The target is a DUF2442 domain-containing protein from Lentzea albidocapillata, and the sequence used may be a single domain of it. Its binding site is a largely helical face, where aromatic and aliphatic side chains lie between an acidic patch and several arginines and glutamines.

Target sequence: MTSAQETTNQPQQRRRIECKDALGRARTLEVFLNDEGRLCLSVPVGGSAQLDWFDVDVLSAYVDVLRRQMPGTGAW

Starting binder, a nanobody of 121 residues: QVQLVESGGGLVQPGGSLRLSCAASGIIGDILIMGWYRQAPGKQRELVARSSKGGYTRYADSVKGRFTISRDNDKSTVYLQMNSLKPEDTAVYYCNIDYWDDDSGTWQDSWGQGTQVTVSS

A model of the two together, with the target as the first chain:
Amino acid sequence: MTSAQETTNQPQQRRRIECKDALGRARTLEVFLNDEGRLCLSVPVGGSAQLDWFDVDVLSAYVDVLRRQMPGTGAW
Amino acid sequence: QVQLVESGGGLVQPGGSLRLSCAASGIIGDILIMGWYRQAPGKQRELVARSSKGGYTRYADSVKGRFTISRDNDKSTVYLQMNSLKPEDTAVYYCNIDYWDDDSGTWQDSWGQGTQVTVSS
């Protein structure tokens, strides 16, 4: 069988941040750039991520780094 | 090449103090999180303390009130002040960093070689 896989977009490396969901359960929040160069947050089931100050500072630092990698014309 | 050099370990009596240091070198990019983990013989490696870039801290319950993490961002160095040491604190202590590498354009997670802390009468 011959495969003609010429190019693939690699998933961007993700960072995980500890958080709690709305029920106070330990979960993770993920931060990454997608294939279109947009910053994405993958939140816990239920749509809520609760962060303490340590986690806020970590998130802020990850966003600052990823912002520099975003395309300069990132309008929708 | 990224290198992490720990120092400050040793033998100390119960109730004593030690200060660990870890200097990171060879990083072209941003250091986000610096921290300390430890591993005693026959046990899993466990988090001791972490420091965010802005200086917020997180500690294991077993060391709260006795250990203090701090960092000097200008020297890319993290410290662990360990007071009121107990025999249960005996372990190899590892420095750990989470950083962005500008050269590769990737996130990296690096570990030091470890420094032995022994608390014994």

Residues are numbered sequentially along each chain, not by an antibody scheme. All structures and effects described here come from computation, and none has been measured by experiment.

At the start, the binder's CDR2 covers target W53, F54 and D57 and reaches the neighboring carboxylates. CDR1 lies along the target helix from V58 to R68, while CDR3 spans from Q13 and R15 to Y62, V65, L66 and Q69. Every mutation is made in the binder, and each mutant is built on and compared with the current lead, initially the starting design.

The first mutant is R58K in CDR2. The arginine forms salt bridges with target E18, D52 and D55 and rests against F54. In the prediction, R58K appears to be neutral for binding. Lysine keeps all these contacts, and binder R50 also pairs with target E18. A positive charge on a flexible chain seems sufficient for this acidic patch. The starting design remains the lead.

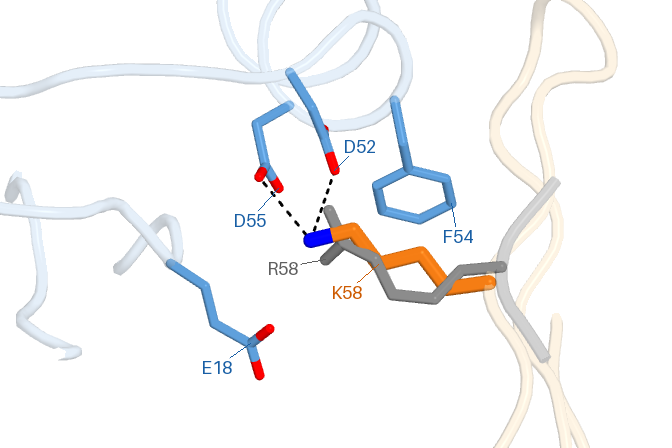
R58K beside target E18, D52, F54 and D55, with the old side chain gray, the new one orange and target residues blue. In every panel, a dashed line is a polar contact in that particular model; the text counts only contacts that most of the models share.

S51Y/S52Y changes adjacent CDR2 serines. S51 only grazes target F54, whereas S52 sits against F54 and D57 and hydrogen bonds to D57. Introduced into the current lead, the pair produces a predicted loss in binding. Y51 finds no stable partner, Y52 touches target V58 instead, and both S52's and G54's hydrogen bonds to D57 disappear. An aromatic ring at 52 may be too large for the serine's niche, though the two mutations are not separated here.

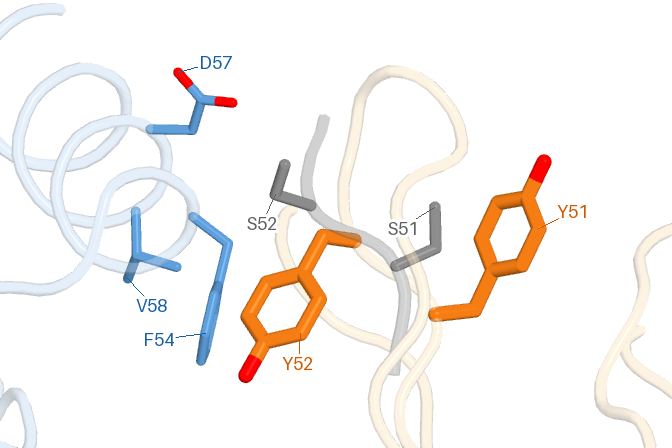
S51Y/S52Y with target F54, D57 and V58.

S52R alters only the serine that bonds to target D57. Relative to the current lead, it is predicted to be strongly detrimental. The complex can no longer be modelled reliably, so new contacts cannot be assigned. Arginine might seem a natural partner for aspartate, but this position probably needs a short hydrogen-bond donor and has little room for more.

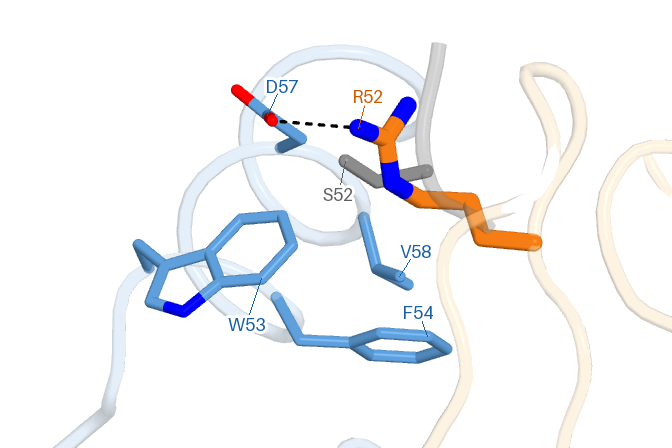
S52R with target W53, F54, D57 and V58.

L32F, in CDR1, replaces a leucine that lies against target A61 and Y62. By calculation, it appears to leave binding unchanged. Phenylalanine keeps these neighbors and reaches target V65, but binder W107 loses its own contact with V65. The larger ring may simply redistribute the packing, and it is not retained.

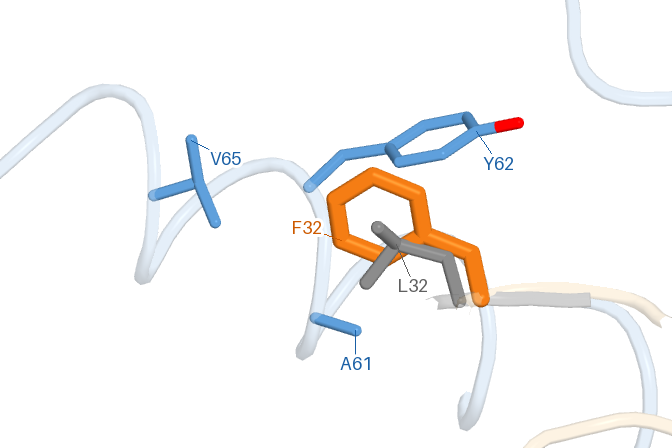
L32F with target A61, Y62 and V65.

S51L/Y56W combines a change at the peripheral S51 with one at Y56, which leans on target W53, F54 and D57. In the current lead, the pair produces no net change in predicted binding. L51 still only brushes F54, and W56 covers the same residues as tyrosine. Either aromatic ring seems adequate for this surface.

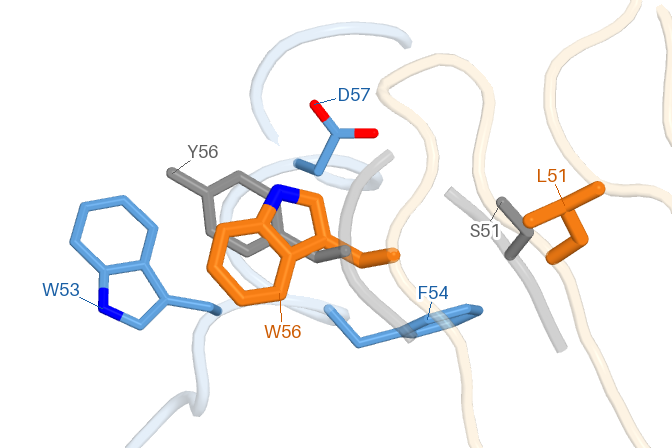
S51L/Y56W with target W53, F54 and D57.

In I33L/D102E, the original CDR1 isoleucine touches target V58, and the CDR3 aspartate lies at the fringe of R68. The mutant is expected to be neutral relative to the current lead. L33 trades V58 for F54, and the longer E102 forms a salt bridge with R68. That bridge brings no evident net benefit, perhaps because exposed charges are already well solvated by water.

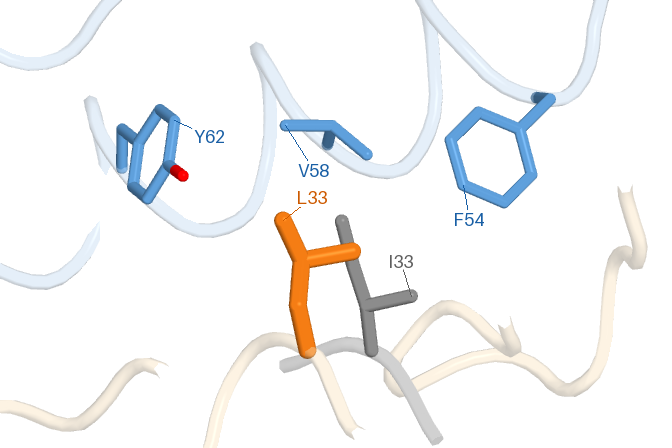
I33L with target F54, V58 and Y62.

L32Y/Y99R replaces the leucine beside target A61 and Y62, along with a CDR3 tyrosine that has no persistent target contact. In the model, it appears to compromise binding severely. Y32 touches A61 and V65 but not Y62, and R99 finds no partner. Binder D30 loses target V65 and R68, with D102 pairing with R68 instead. Since phenylalanine is tolerated at 32, ring size alone is an unlikely cause; the added hydroxyl or a disturbance of CDR3 by R99 could be responsible.

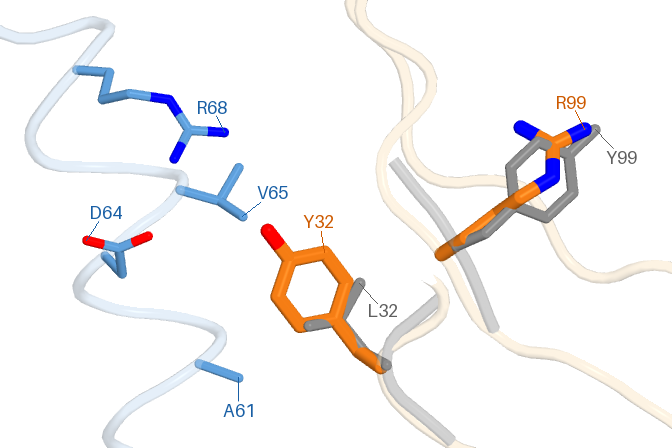
L32Y/Y99R with target A61, D64, V65 and R68, the old binder superimposed on the new pose.

S51Y/W100F again varies S51, together with the CDR3 tryptophan that rests on target V65 and Q69. Introduced into the current lead, it produces no net change in computed binding. F100 keeps both contacts, Y51 hardly meets F54, and binder L32 takes over D30's contact with V65. A smaller ring apparently serves at 100. The tolerance of Y51 also points to S52Y as the likelier problem in S51Y/S52Y.

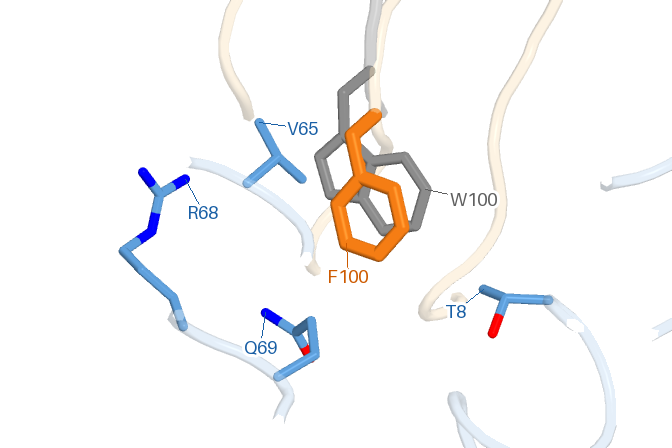
W100F with target T8, V65, R68 and Q69.

R50N/G105L changes a CDR2 arginine that touches target F54 and a CDR3 glycine with no lasting contact. Relative to the current lead, it is predicted to be beneficial. N50 stays against F54, while L105 makes a backbone hydrogen bond to target Q13. Binder T106 now reaches target Q12, and W107 adds R14. CDR3 may be settling more closely against this segment, although neither mutation can be credited alone. This mutant becomes the lead.

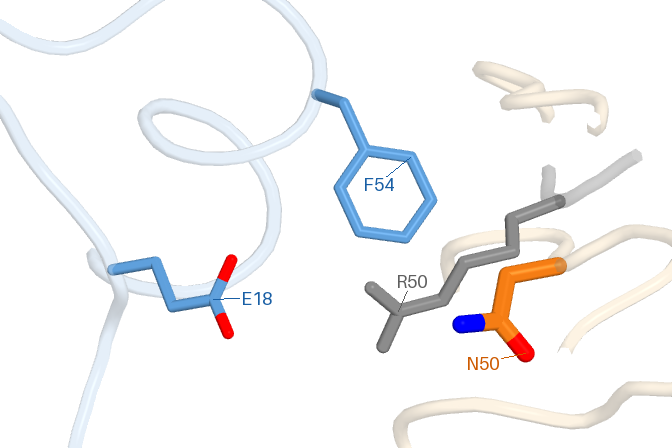
R50N with target E18 and F54.

K53P replaces a CDR2 lysine that, in the new lead, only skims target D57. According to the calculation, it appears to boost binding. Proline nestles against target V58 and A61, while binder I33 gains contact with F54 and D98 packs more closely with Y62. The ring offers a compact nonpolar surface and restricts the backbone, which may hold the loop in a suitable shape. K53P is carried forward.

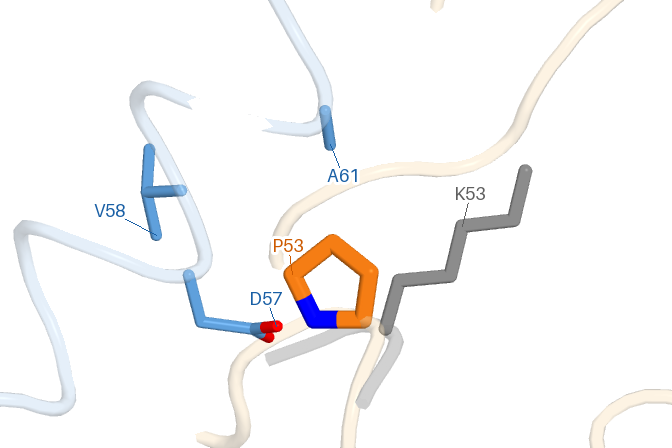
K53P with target D57, V58 and A61.

D30N removes the charge from a CDR1 residue that touches target V65 and forms a salt bridge with R68. In the current lead, it produces no net change in predicted binding. Asparagine keeps the V65 contact and hydrogen bonds to R68, suggesting that a neutral polar partner is enough here. The lead keeps D30.

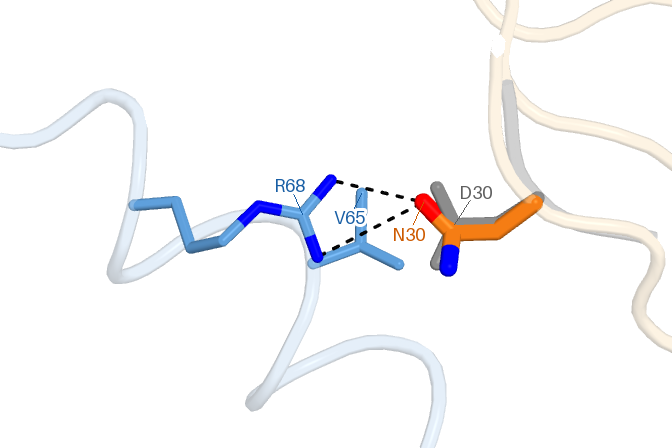
D30N with target V65 and R68.

L32I/R58K changes the leucine against target A61 and Y62, and the arginine that now pairs with D52 and D55 beside F54. It is expected to be beneficial relative to the current lead. K58 preserves the arginine's contacts, and I32 adds target V58, while binder P53 eases away from V58 and A61. The branch near isoleucine's backbone may fit this helix better. R58K alone was neutral, which hints at L32I as the source, but that comparison used an earlier background. Both mutations enter the lead.

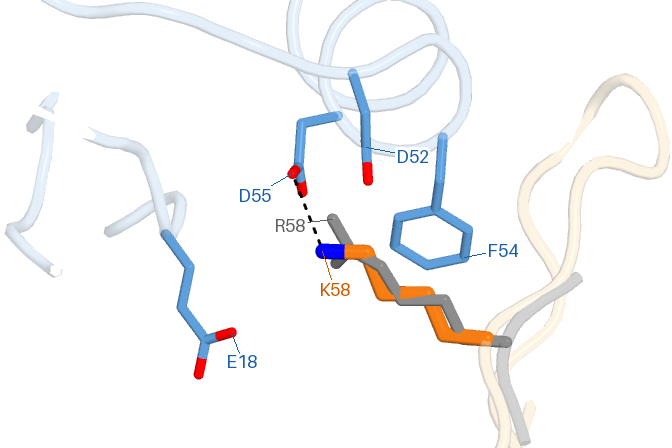
R58K with target E18, D52, F54 and D55.

S52D/D98Y alters two polar contacts. S52 hydrogen bonds to target D57, while D98 in CDR3 forms a salt bridge with R15 and a hydrogen bond with Y62. In the prediction, the pair appears to compromise binding severely. No trustworthy model of the complex emerges. D52 in the binder would bring a negative charge up to target D57, and Y98 would forfeit the salt bridge, so either could account for the loss.

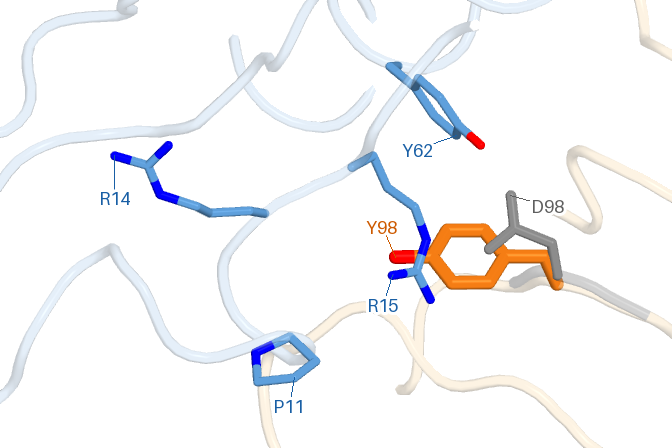
D98Y with target P11, R14, R15 and Y62, the mutant superimposed on the earlier design's pose.

N50S/G54P replaces the asparagine beside target F54 and the CDR2 glycine whose backbone hydrogen bonds to D57. Introduced into the current lead, it produces a modelled loss in binding. S50 still touches F54, but P54 meets D57 without the hydrogen bond, and binder K58 loses its bridge to target D52. Proline has no backbone NH to donate, which makes it the more plausible cause.

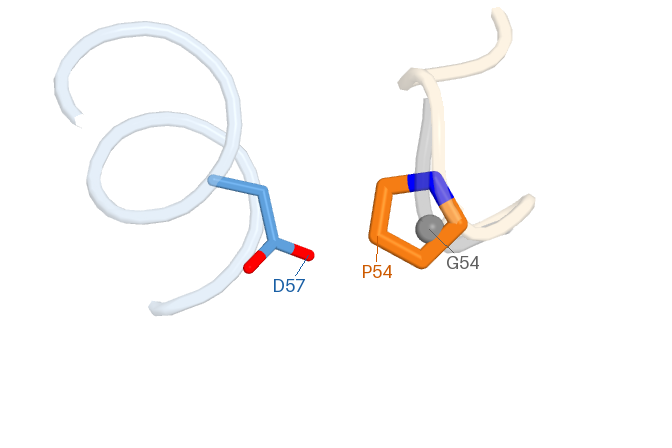
G54P with target D57.

G54N/L105N changes the same glycine, along with L105, which by now only brushes target Q13 and Q69. Relative to the current lead, it is predicted to be neutral. N54 keeps the backbone hydrogen bond to D57 and adds one from its side chain, while N105 remains peripheral. Position 54 thus seems able to carry a side chain if the backbone bond survives. The lead is unchanged.

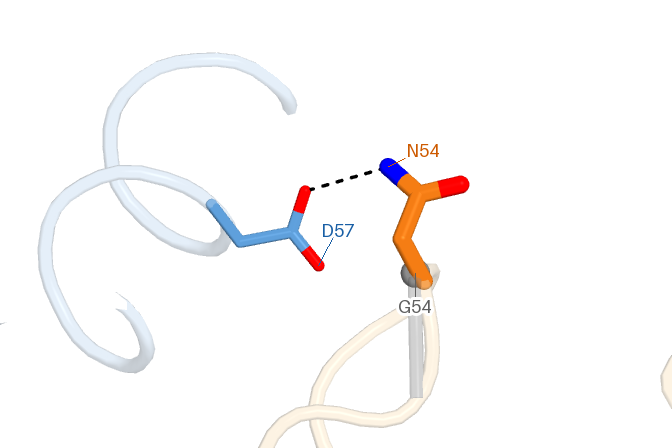
G54N with target D57.

G54P/D109A pairs proline at the glycine bonded to target D57 with a change to a CDR3 aspartate that scarcely touches R15. By calculation, it appears to weaken binding greatly. P54 again lacks the hydrogen bond, and A109 remains marginal. The repeated loss strengthens the case against proline at 54, but the contacts do not explain why this one is larger.

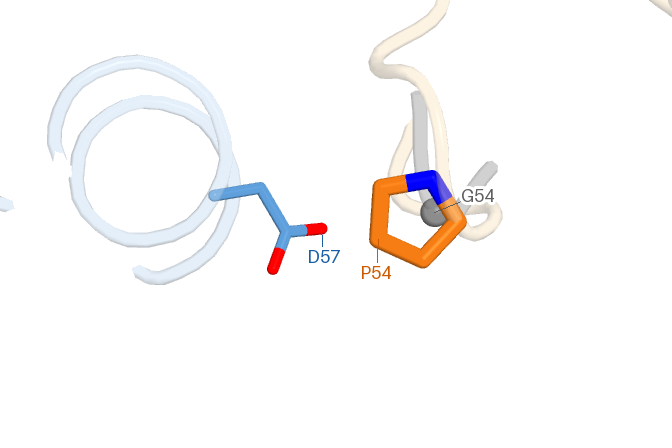
G54P with target D57.

P53Y/W100Y replaces the proline, now in light contact with target D57, V58 and A61, and the tryptophan spanning V65, L66 and Q69. In the current lead, it produces a predicted loss in binding. Y53 only grazes D57, and Y100 no longer reaches L66. Binder D98 packs less closely with target R15 and Y62, and T106 shifts from Q12 to Q13. Losing the proline's rigidity, the tryptophan's breadth or both may loosen the fit.

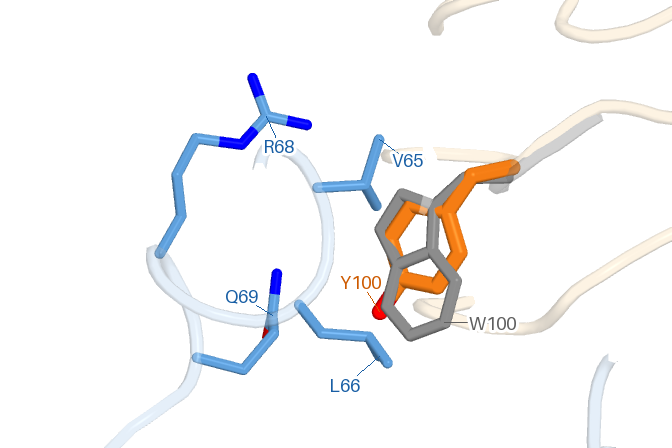
W100Y with target V65, L66, R68 and Q69.

I32S/P53L changes that proline along with the isoleucine covering target V58, A61 and Y62. It is expected to be strongly detrimental relative to the current lead. S32 retains only Y62, although L53 makes a backbone hydrogen bond to D57. In CDR3, W100 loses target L66, D102 its salt bridge to R68, and W107 its contact with R14. A small polar residue probably leaves the nonpolar patch poorly covered, and removing the proline may compound this.

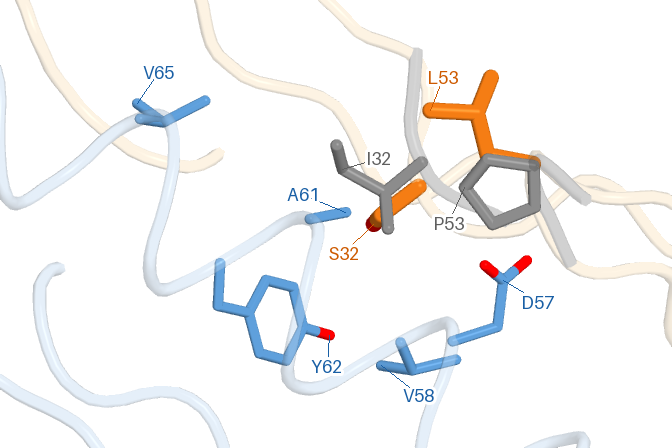
I32S/P53L with target D57, V58, A61, Y62 and V65.

I32L/P53K restores the starting residues at the same two positions, which face target D57, V58, A61 and Y62. In the model, it appears to compromise binding. L32 gives up V58, K53 barely meets D57, and binder D102 loses its bridge to R68. This agrees with the earlier gains involving these positions, without revealing each one's share.

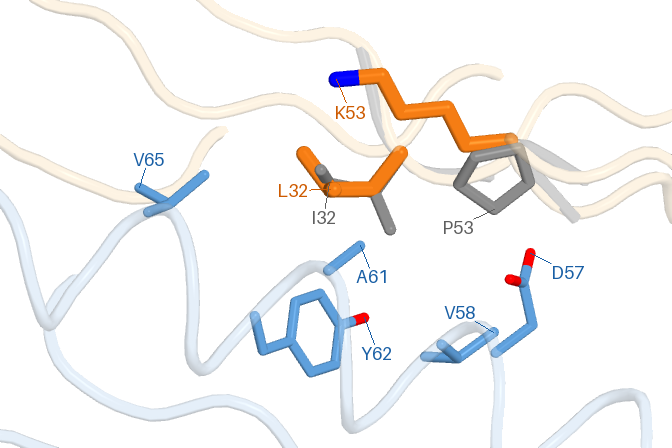
I32L/P53K with target D57, V58, A61, Y62 and V65.

The best design overall is therefore the lead established by L32I/R58K, carrying L32I/R50N/K53P/R58K/G105L. Its interface is modelled with confidence, and it is predicted to bind far better than the starting nanobody.

Final sequence: QVQLVESGGGLVQPGGSLRLSCAASGIIGDIIIMGWYRQAPGKQRELVANSSPGGYTKYADSVKGRFTISRDNDKSTVYLQMNSLKPEDTAVYYCNIDYWDDDSLTWQDSWGQGTQVTVSS

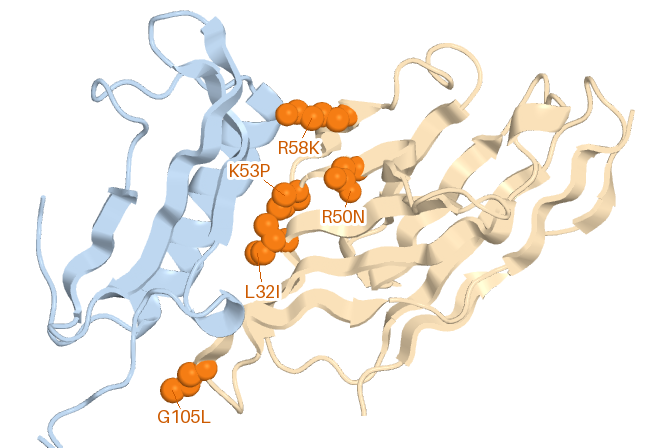
The final complex, with the target pale blue, the binder pale orange and side chains that differ from the start as orange spheres.

For this target, the predictions favor a binder that holds target D57 with a small hydroxyl side chain at 52 and a free backbone NH at 54. Proline is preferred between them at 53, probably more for loop shape than for direct contact. An aromatic ring at 56 covers target W53 and F54, and a positive side chain at 58 meets target D52 and D55. The nonpolar patch of target V58, A61 and Y62 suits a hydrophobic residue at 32, with isoleucine in the best design, supported by an aliphatic neighbor at 33.

In CDR3, the predictions favor keeping aspartate at 98 for target R15 and Y62, and an aromatic ring at 100 for V65, L66 and Q69. W107, never mutated here, links the target's Q12 to R15 segment with Y62, V65 and L66. N50 and L105 are favored as a pair, while positions 30 and 51 show some latitude. The changes to avoid are bulky or charged residues at 52, proline at 54 and, less certainly, polar replacements at 32 or loss of the aspartate at 98.